The target is a translation elongation factor EFTu-like domain-containing protein.

Target sequence: MVEEKIGIVEHFFTNVSVAAIKITDGELKVGDTVHFVGATTDFKQKIDSMEINRVPVQSVKPGDDVGIKVKERVREHDVVYKVPEE

Starting antibody Fv, numbered sequentially along each chain: VH: EVQLLESGGGVVQPGGSLRLSCAASGFTLSSYAMNWVRQAPGRGLEWVSAIFGGGGSTYYADSVKGRFTISRDNSKNTLYLQMNSLRAEDTAVYYCAKGETNSGGFFGVQEESYWGQGTLVTVSS VL: DIVMTQSPLSLPVTPGEPASISCRSSQSLYNPFYGNLLDWYLQKPGQSPQLLIYLGEFRASGVPDRFSGSGSGTDFTLKISRVEAEDVGVYYCMQSLQLPPTFGQGTRLEIK

All structures here are computer models, and their effects on binding are predicted rather than measured.

## Mutant 1

Problem: Heavy-chain Ser103 rests against target Ala20 and Val66, and light-chain Tyr54 hydrogen-bonds to target Asn15. If I introduce Ser103Ala and Tyr54Phe, does predicted binding go down?

Solution: No, it goes up, and this mutant becomes the template for further mutations. Ala103 keeps both contacts and adds packing and a backbone hydrogen bond with target Asp65, while Phe54 lies against Asn15. A methyl group may suit the nonpolar Ala20 and Val66 better than a hydroxyl, but either mutation could account for the gain.

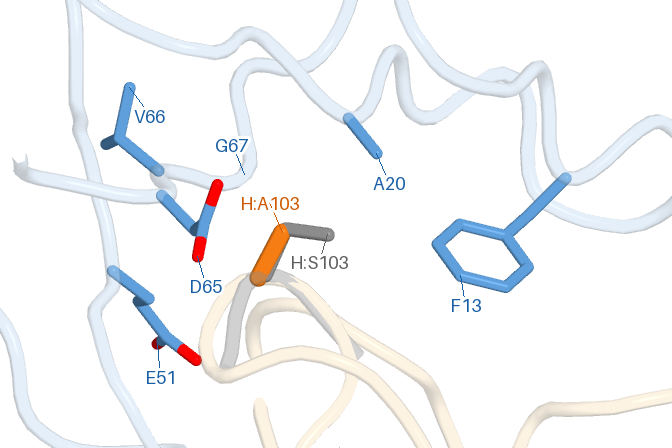
Heavy-chain Ser103Ala near target Ala20, Asp65 and Val66, with the old side chain gray, the new one orange and target residues blue. These views use one predicted model apiece and draw its polar contacts as dashes; the discussion ignores those that don't recur across predictions.

## Mutant 2

Problem: Heavy-chain Asn102 hydrogen-bonds to target Asn53, and the backbone of heavy-chain Phe107 to target Arg54. Weaker or stronger in the prediction: the binder with Asn102Tyr and Phe107Thr?

Solution: Weaker, so the template stays. Tyr102 lies against target Ala20 and Asp65 instead, Thr107 only grazes Arg54, and heavy-chain Ala103 leaves Ala20 and Val66. The lost hydrogen bonds probably matter, though the mutations' effects cannot be separated.

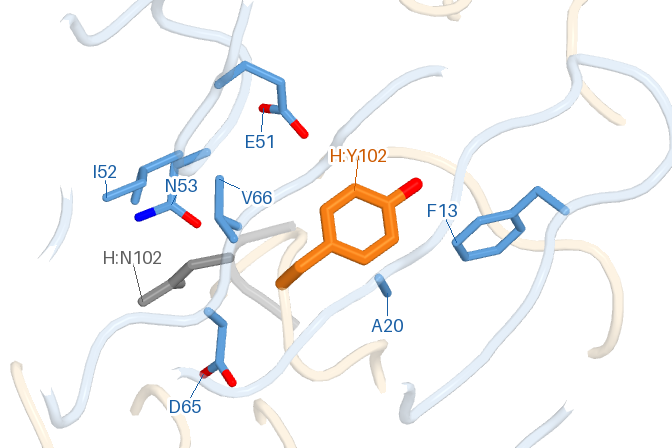
Heavy-chain Asn102Tyr near target Ala20, Asn53 and Asp65.

## Mutant 3

Problem: Heavy-chain Gly108 skims target Arg54. Light-chain Phe33 covers target Val18, Ser49, Glu51 and Gly67 through Lys69. Do Gly108Tyr and Phe33Trp render the binder less effective in the model?

Solution: Yes, far less effective, and both are dropped. The model finds no reliable placement for this mutant. Both mutations add bulk, so crowding at either site is plausible.

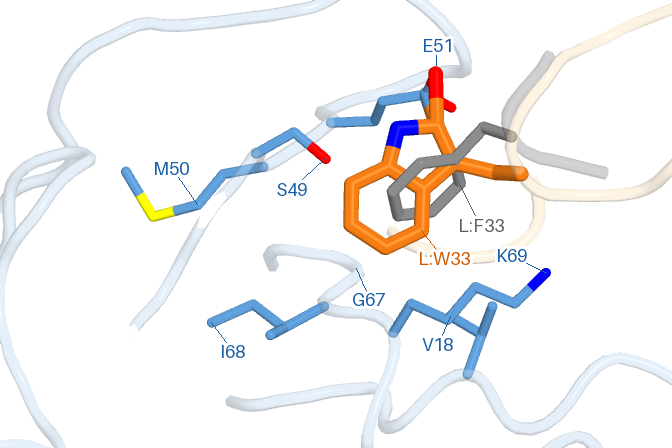
Light-chain Phe33Trp near target Val18, Glu51 and Lys69.

## Mutant 4

Problem: Besides covering that patch, light-chain Phe33 makes a backbone hydrogen bond to target Lys69. If I introduce Phe33Leu, does computed binding go down?

Solution: No, it rises sharply, giving a new template. Leu33 keeps that bond and touches target Val18, Glu51 and Gly67. Light-chain Asn31 and Pro32 gain hydrogen bonds to Glu51 and Lys69 respectively, and heavy-chain Phe106 meets target Arg54. A smaller hydrophobic side chain seems to let the loop settle better.

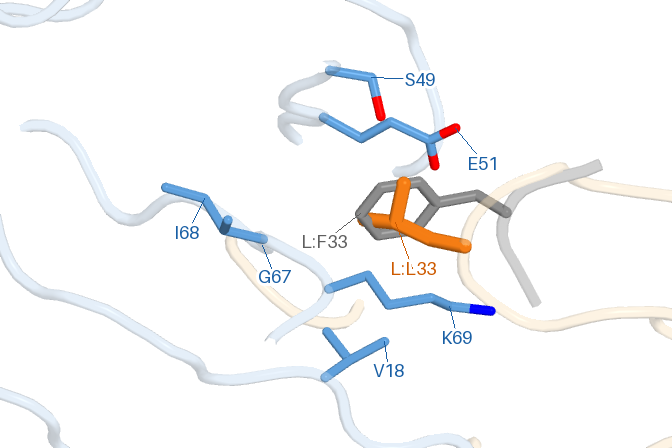
Light-chain Phe33Leu near target Val18, Glu51 and Gly67.

## Mutant 5

Problem: Light-chain Leu33 sits on target Val18, Glu51 and Gly67. Weaker or stronger, as modelled: the binder with Leu33Asn?

Solution: Much weaker, so leucine stays. Asn33 hydrogen-bonds to target Ser49 and still touches Glu51, but gives up Val18, Gly67 and the backbone bond to target Lys69. Asparagine is close to leucine in size, which suggests the site needs nonpolar character too.

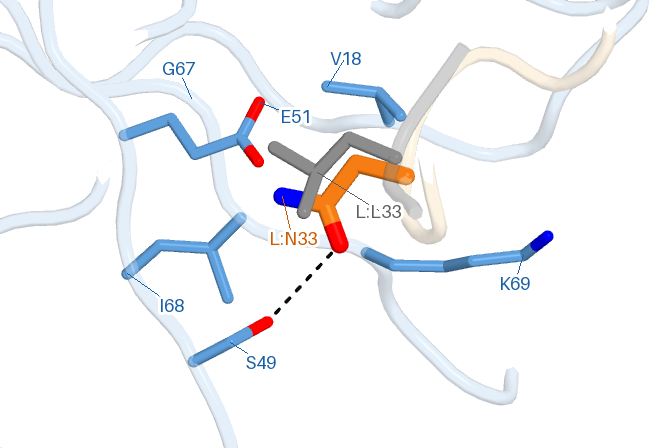
Light-chain Leu33Asn near target Val18, Ser49 and Glu51.

## Mutant 6

Problem: Light-chain Phe54 leans on target Asn15, and light-chain Leu97 brushes target Arg54. Are Phe54Ser and Leu97Asp predicted to render the binder less effective?

Solution: Yes, much less effective, and neither is kept. Ser54 has no stable contact with the target, and Asp97 forms no salt bridge with Arg54. Losing the ring may be costly, as may an unpaired charge.

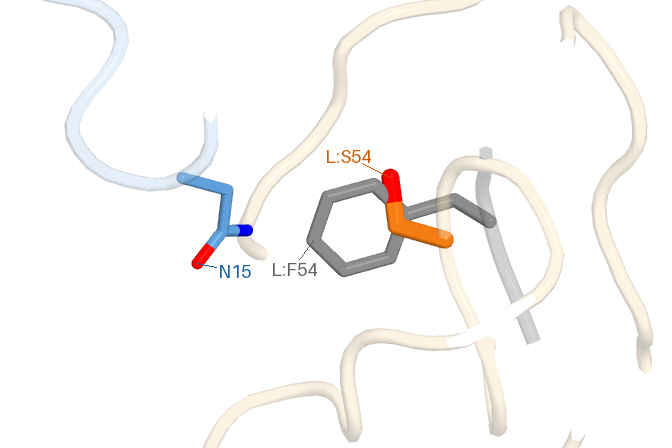
Light-chain Phe54Ser near target Asn15.

## Mutant 7

Problem: Light-chain Leu37 contacts target Arg54, and light-chain Phe58 contacts target Asn15. If I introduce Leu37Phe and Phe58Pro, does modelled binding go down?

Solution: Yes, it drops, and the template stands. Both contacts persist, although light-chain Pro32 loses its backbone bond to target Lys69. The contacts say little about which mutation is responsible.

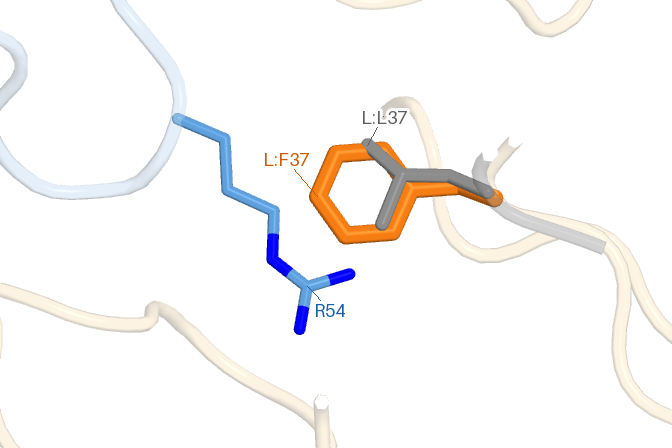
Light-chain Leu37Phe near target Arg54.

## Mutant 8

Problem: Heavy-chain Ala103 nestles against target Ala20, Asp65 and Val66, and heavy-chain Phe106 against target Arg54. Weaker or stronger by prediction: the binder with Ala103Ser and Phe106Arg?

Solution: Far weaker, so both are discarded. Ser103 makes only glancing contacts, Arg106 brings a positive charge beside Arg54, and heavy-chain Asn102 lets go of target Asn53. Charge repulsion and poorer packing may both contribute.

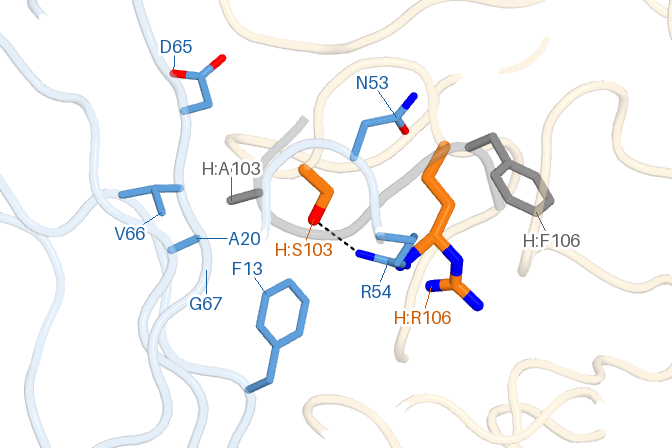
Heavy-chain Ala103Ser and Phe106Arg near target Ala20, Arg54 and Val66.

## Mutant 9

Problem: Heavy-chain Val109 presses against target Phe13. Does Val109Thr render the binder less effective in the prediction?

Solution: Yes, less effective, so valine remains. Thr109 hardly reaches Phe13, and heavy-chain Phe106 slips off target Arg54. Threonine has a hydroxyl in place of one of valine's methyl groups, probably a poorer partner for the aromatic ring.

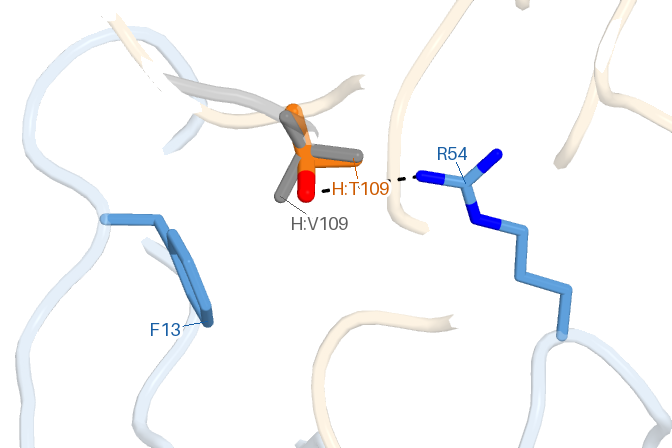
Heavy-chain Val109Thr near target Phe13 and Arg54.

## Mutant 10

Problem: Heavy-chain Gly105 makes only light contact with target Asn53 and Arg54. If I introduce Gly105Thr, does predicted binding go down?

Solution: Yes, it drops steeply, and glycine stays. Thr105 merely grazes Arg54, while heavy-chain Gly104 and Phe107 both lose their backbone bonds to it. Glycine likely permits a loop shape that a branched residue cannot adopt.

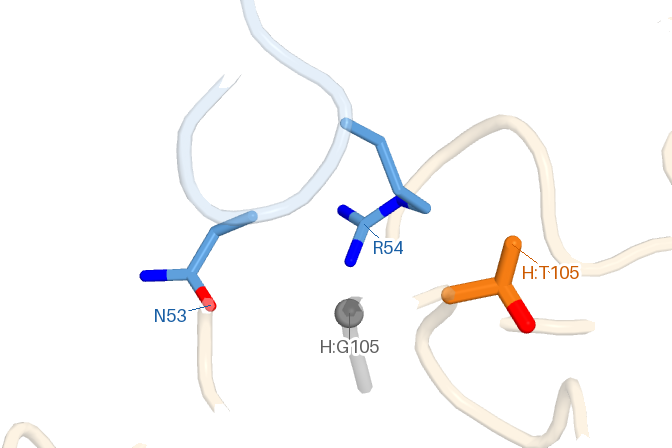
Heavy-chain Gly105Thr near target Asn53 and Arg54.

## Mutant 11

Problem: Heavy-chain Phe52 lies against target Asn53. Weaker or stronger in the model: the binder with Phe52Ile?

Solution: Weaker, leaving the template unchanged. Ile52 still touches Asn53, but heavy-chain Asn102 loses its hydrogen bonds there, and heavy-chain Glu100 leaves target Phe13. The flat ring may help hold Asn53 and the neighboring binder loop together.

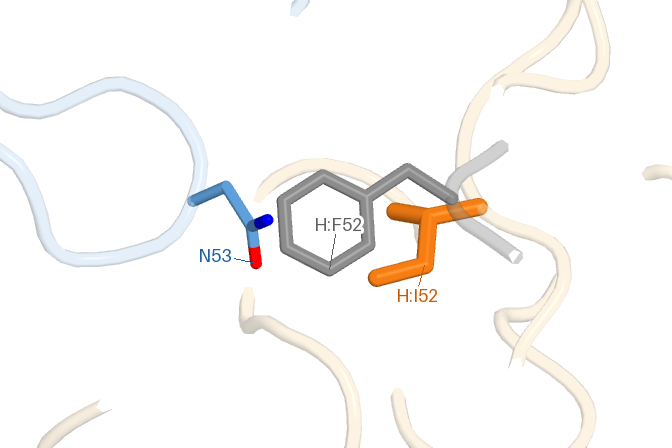
Heavy-chain Phe52Ile near target Asn53.

## Mutant 12

Problem: Heavy-chain Asn102 holds target Asn53 through both backbone and side chain. Is Asn102Arg expected to render the binder less effective?

Solution: Yes, less effective, so asparagine is retained. Arg102 keeps the backbone bond, touches target Ile52, hydrogen-bonds to target Gly63 and forms salt bridges with target Asp64 and Asp65. These gains may not repay the lost side-chain bond to Asn53 and the cost of immobilizing a long, charged residue.

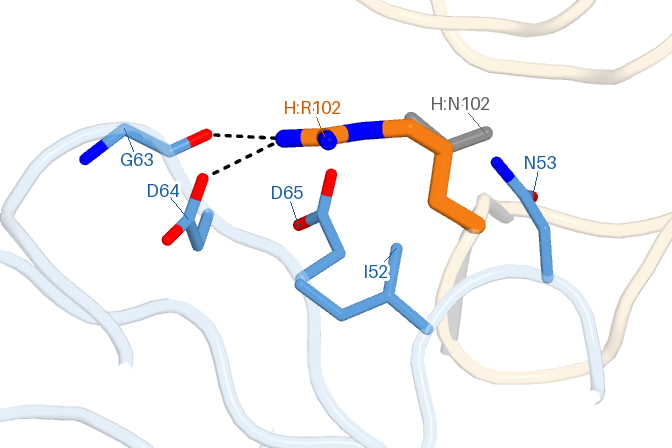
Heavy-chain Asn102Arg near target Asn53, Asp64 and Asp65.

## Mutant 13

Problem: The backbone of heavy-chain Gly104 hydrogen-bonds to target Arg54. If I introduce Gly104Ile, does computed binding go down?

Solution: Yes, it drops, and the mutation is set aside. Ile104 keeps the bond and reaches target Phe13, but heavy-chain Asn102 loses its side-chain bond to target Asn53, and heavy-chain Phe106 leaves Arg54. The added bulk seems to displace its neighbors.

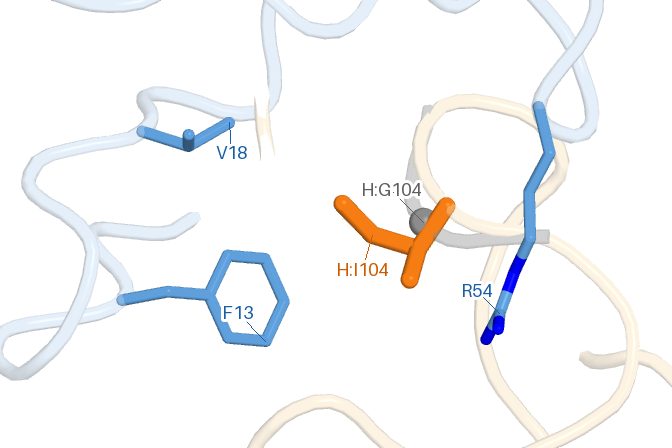
Heavy-chain Gly104Ile near target Phe13, Val18 and Arg54.

## Mutant 14

Problem: Light-chain Pro32 makes a backbone hydrogen bond to target Lys69, and light-chain Ser96 bonds to target Arg54 through backbone and side chain. Weaker or stronger, as predicted: the binder with Pro32Leu and Ser96Asn?

Solution: Stronger, and this becomes the template. Asn96 keeps both bonds to Arg54, while Leu32 loses the Lys69 bond and only skims the target. The contacts do not explain the gain, and neither mutation can be credited alone.

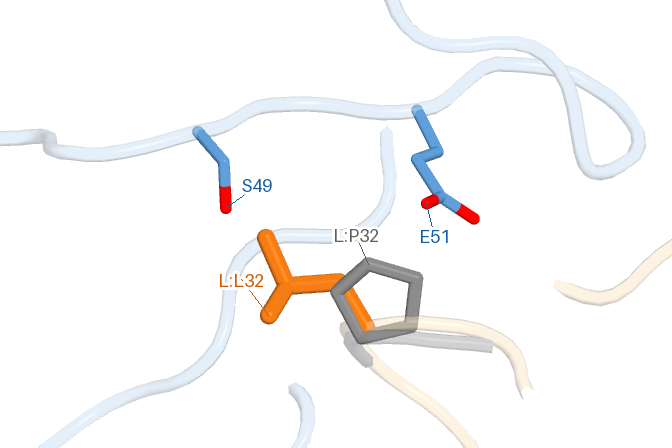
Light-chain Pro32Leu near target Ser49 and Glu51.

## Mutant 15

Problem: Light-chain Leu55 just brushes target Val16. Does Leu55Gln render the modelled binder less effective?

Solution: Yes, far less effective, so leucine stays. Gln55 remains marginal to the interface, but light-chain Tyr34 loses target Val16 and heavy-chain Gln110 loses target Phe13. Leucine may support the nonpolar packing around it.

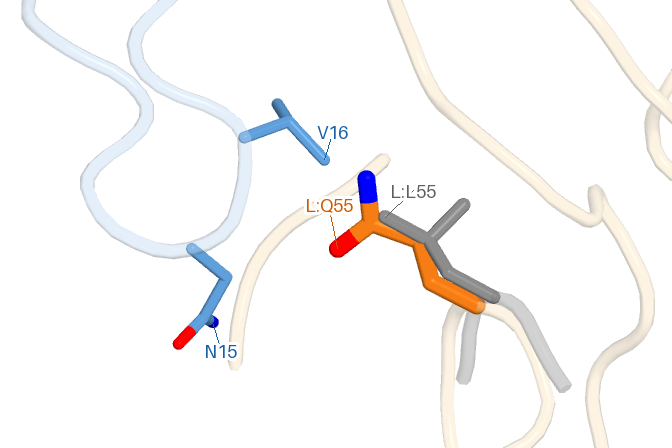
Light-chain Leu55Gln near target Asn15 and Val16.

## Mutant 16

Problem: Light-chain Phe58 rests on target Asn15. If I introduce Phe58Asp, does predicted binding go down?

Solution: Yes, it drops, and the template stands. Asp58 still touches Asn15 and adds a hydrogen bond to it. That bond may not make up for losing the broad ring and pulling a charged group partly out of water.

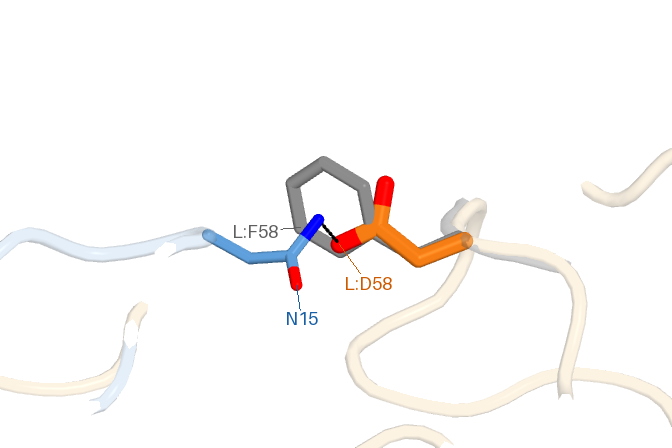
Light-chain Phe58Asp near target Asn15.

## The resulting design

The best design is mutant 14, carrying heavy-chain Ser103Ala and light-chain Pro32Leu, Phe33Leu, Tyr54Phe and Ser96Asn. It is predicted to bind far better than the starting antibody, with a confidently modelled interface.

Final sequence: VH: EVQLLESGGGVVQPGGSLRLSCAASGFTLSSYAMNWVRQAPGRGLEWVSAIFGGGGSTYYADSVKGRFTISRDNSKNTLYLQMNSLRAEDTAVYYCAKGETNAGGFFGVQEESYWGQGTLVTVSS VL: DIVMTQSPLSLPVTPGEPASISCRSSQSLYNLLYGNLLDWYLQKPGQSPQLLIFLGEFRASGVPDRFSGSGSGTDFTLKISRVEAEDVGVYYCMQNLQLPPTFGQGTRLEIK

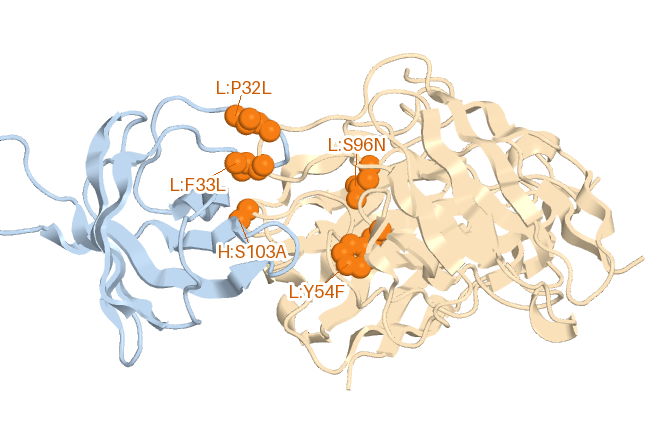
The final complex, with the target pale blue, the binder pale orange and the side chains that differ from the start as orange spheres.

## What this target wants

The predictions favor a close fit around target Asn53 and Arg54. Asn53 is best served by a short amide at heavy-chain 102 and an aromatic ring at heavy-chain 52. Arg54 takes hydrogen bonds from light-chain Asn96 and the backbones of heavy-chain Gly104 and Phe107, with heavy-chain Phe106 and light-chain Leu37 packed against it. Glycines at heavy-chain 104 and 105 appear to preserve this arrangement.

Elsewhere, they favor modest nonpolar side chains: leucine at light-chain 33 for target Val18 and Gly67, valine at heavy-chain 109 for target Phe13, and leucine at light-chain 55 near target Val16. Alanine at heavy-chain 103, facing target Ala20 and Val66, and phenylalanine at light-chain 54, facing target Asn15, improve the prediction as a pair. Phenylalanine is also preferred at light-chain 58.

The models argue against polar replacements at these nonpolar sites, bulk in place of the loop glycines and, probably, positive charge beside target Arg54. Extra hydrogen bonds or salt bridges do not by themselves improve predicted binding.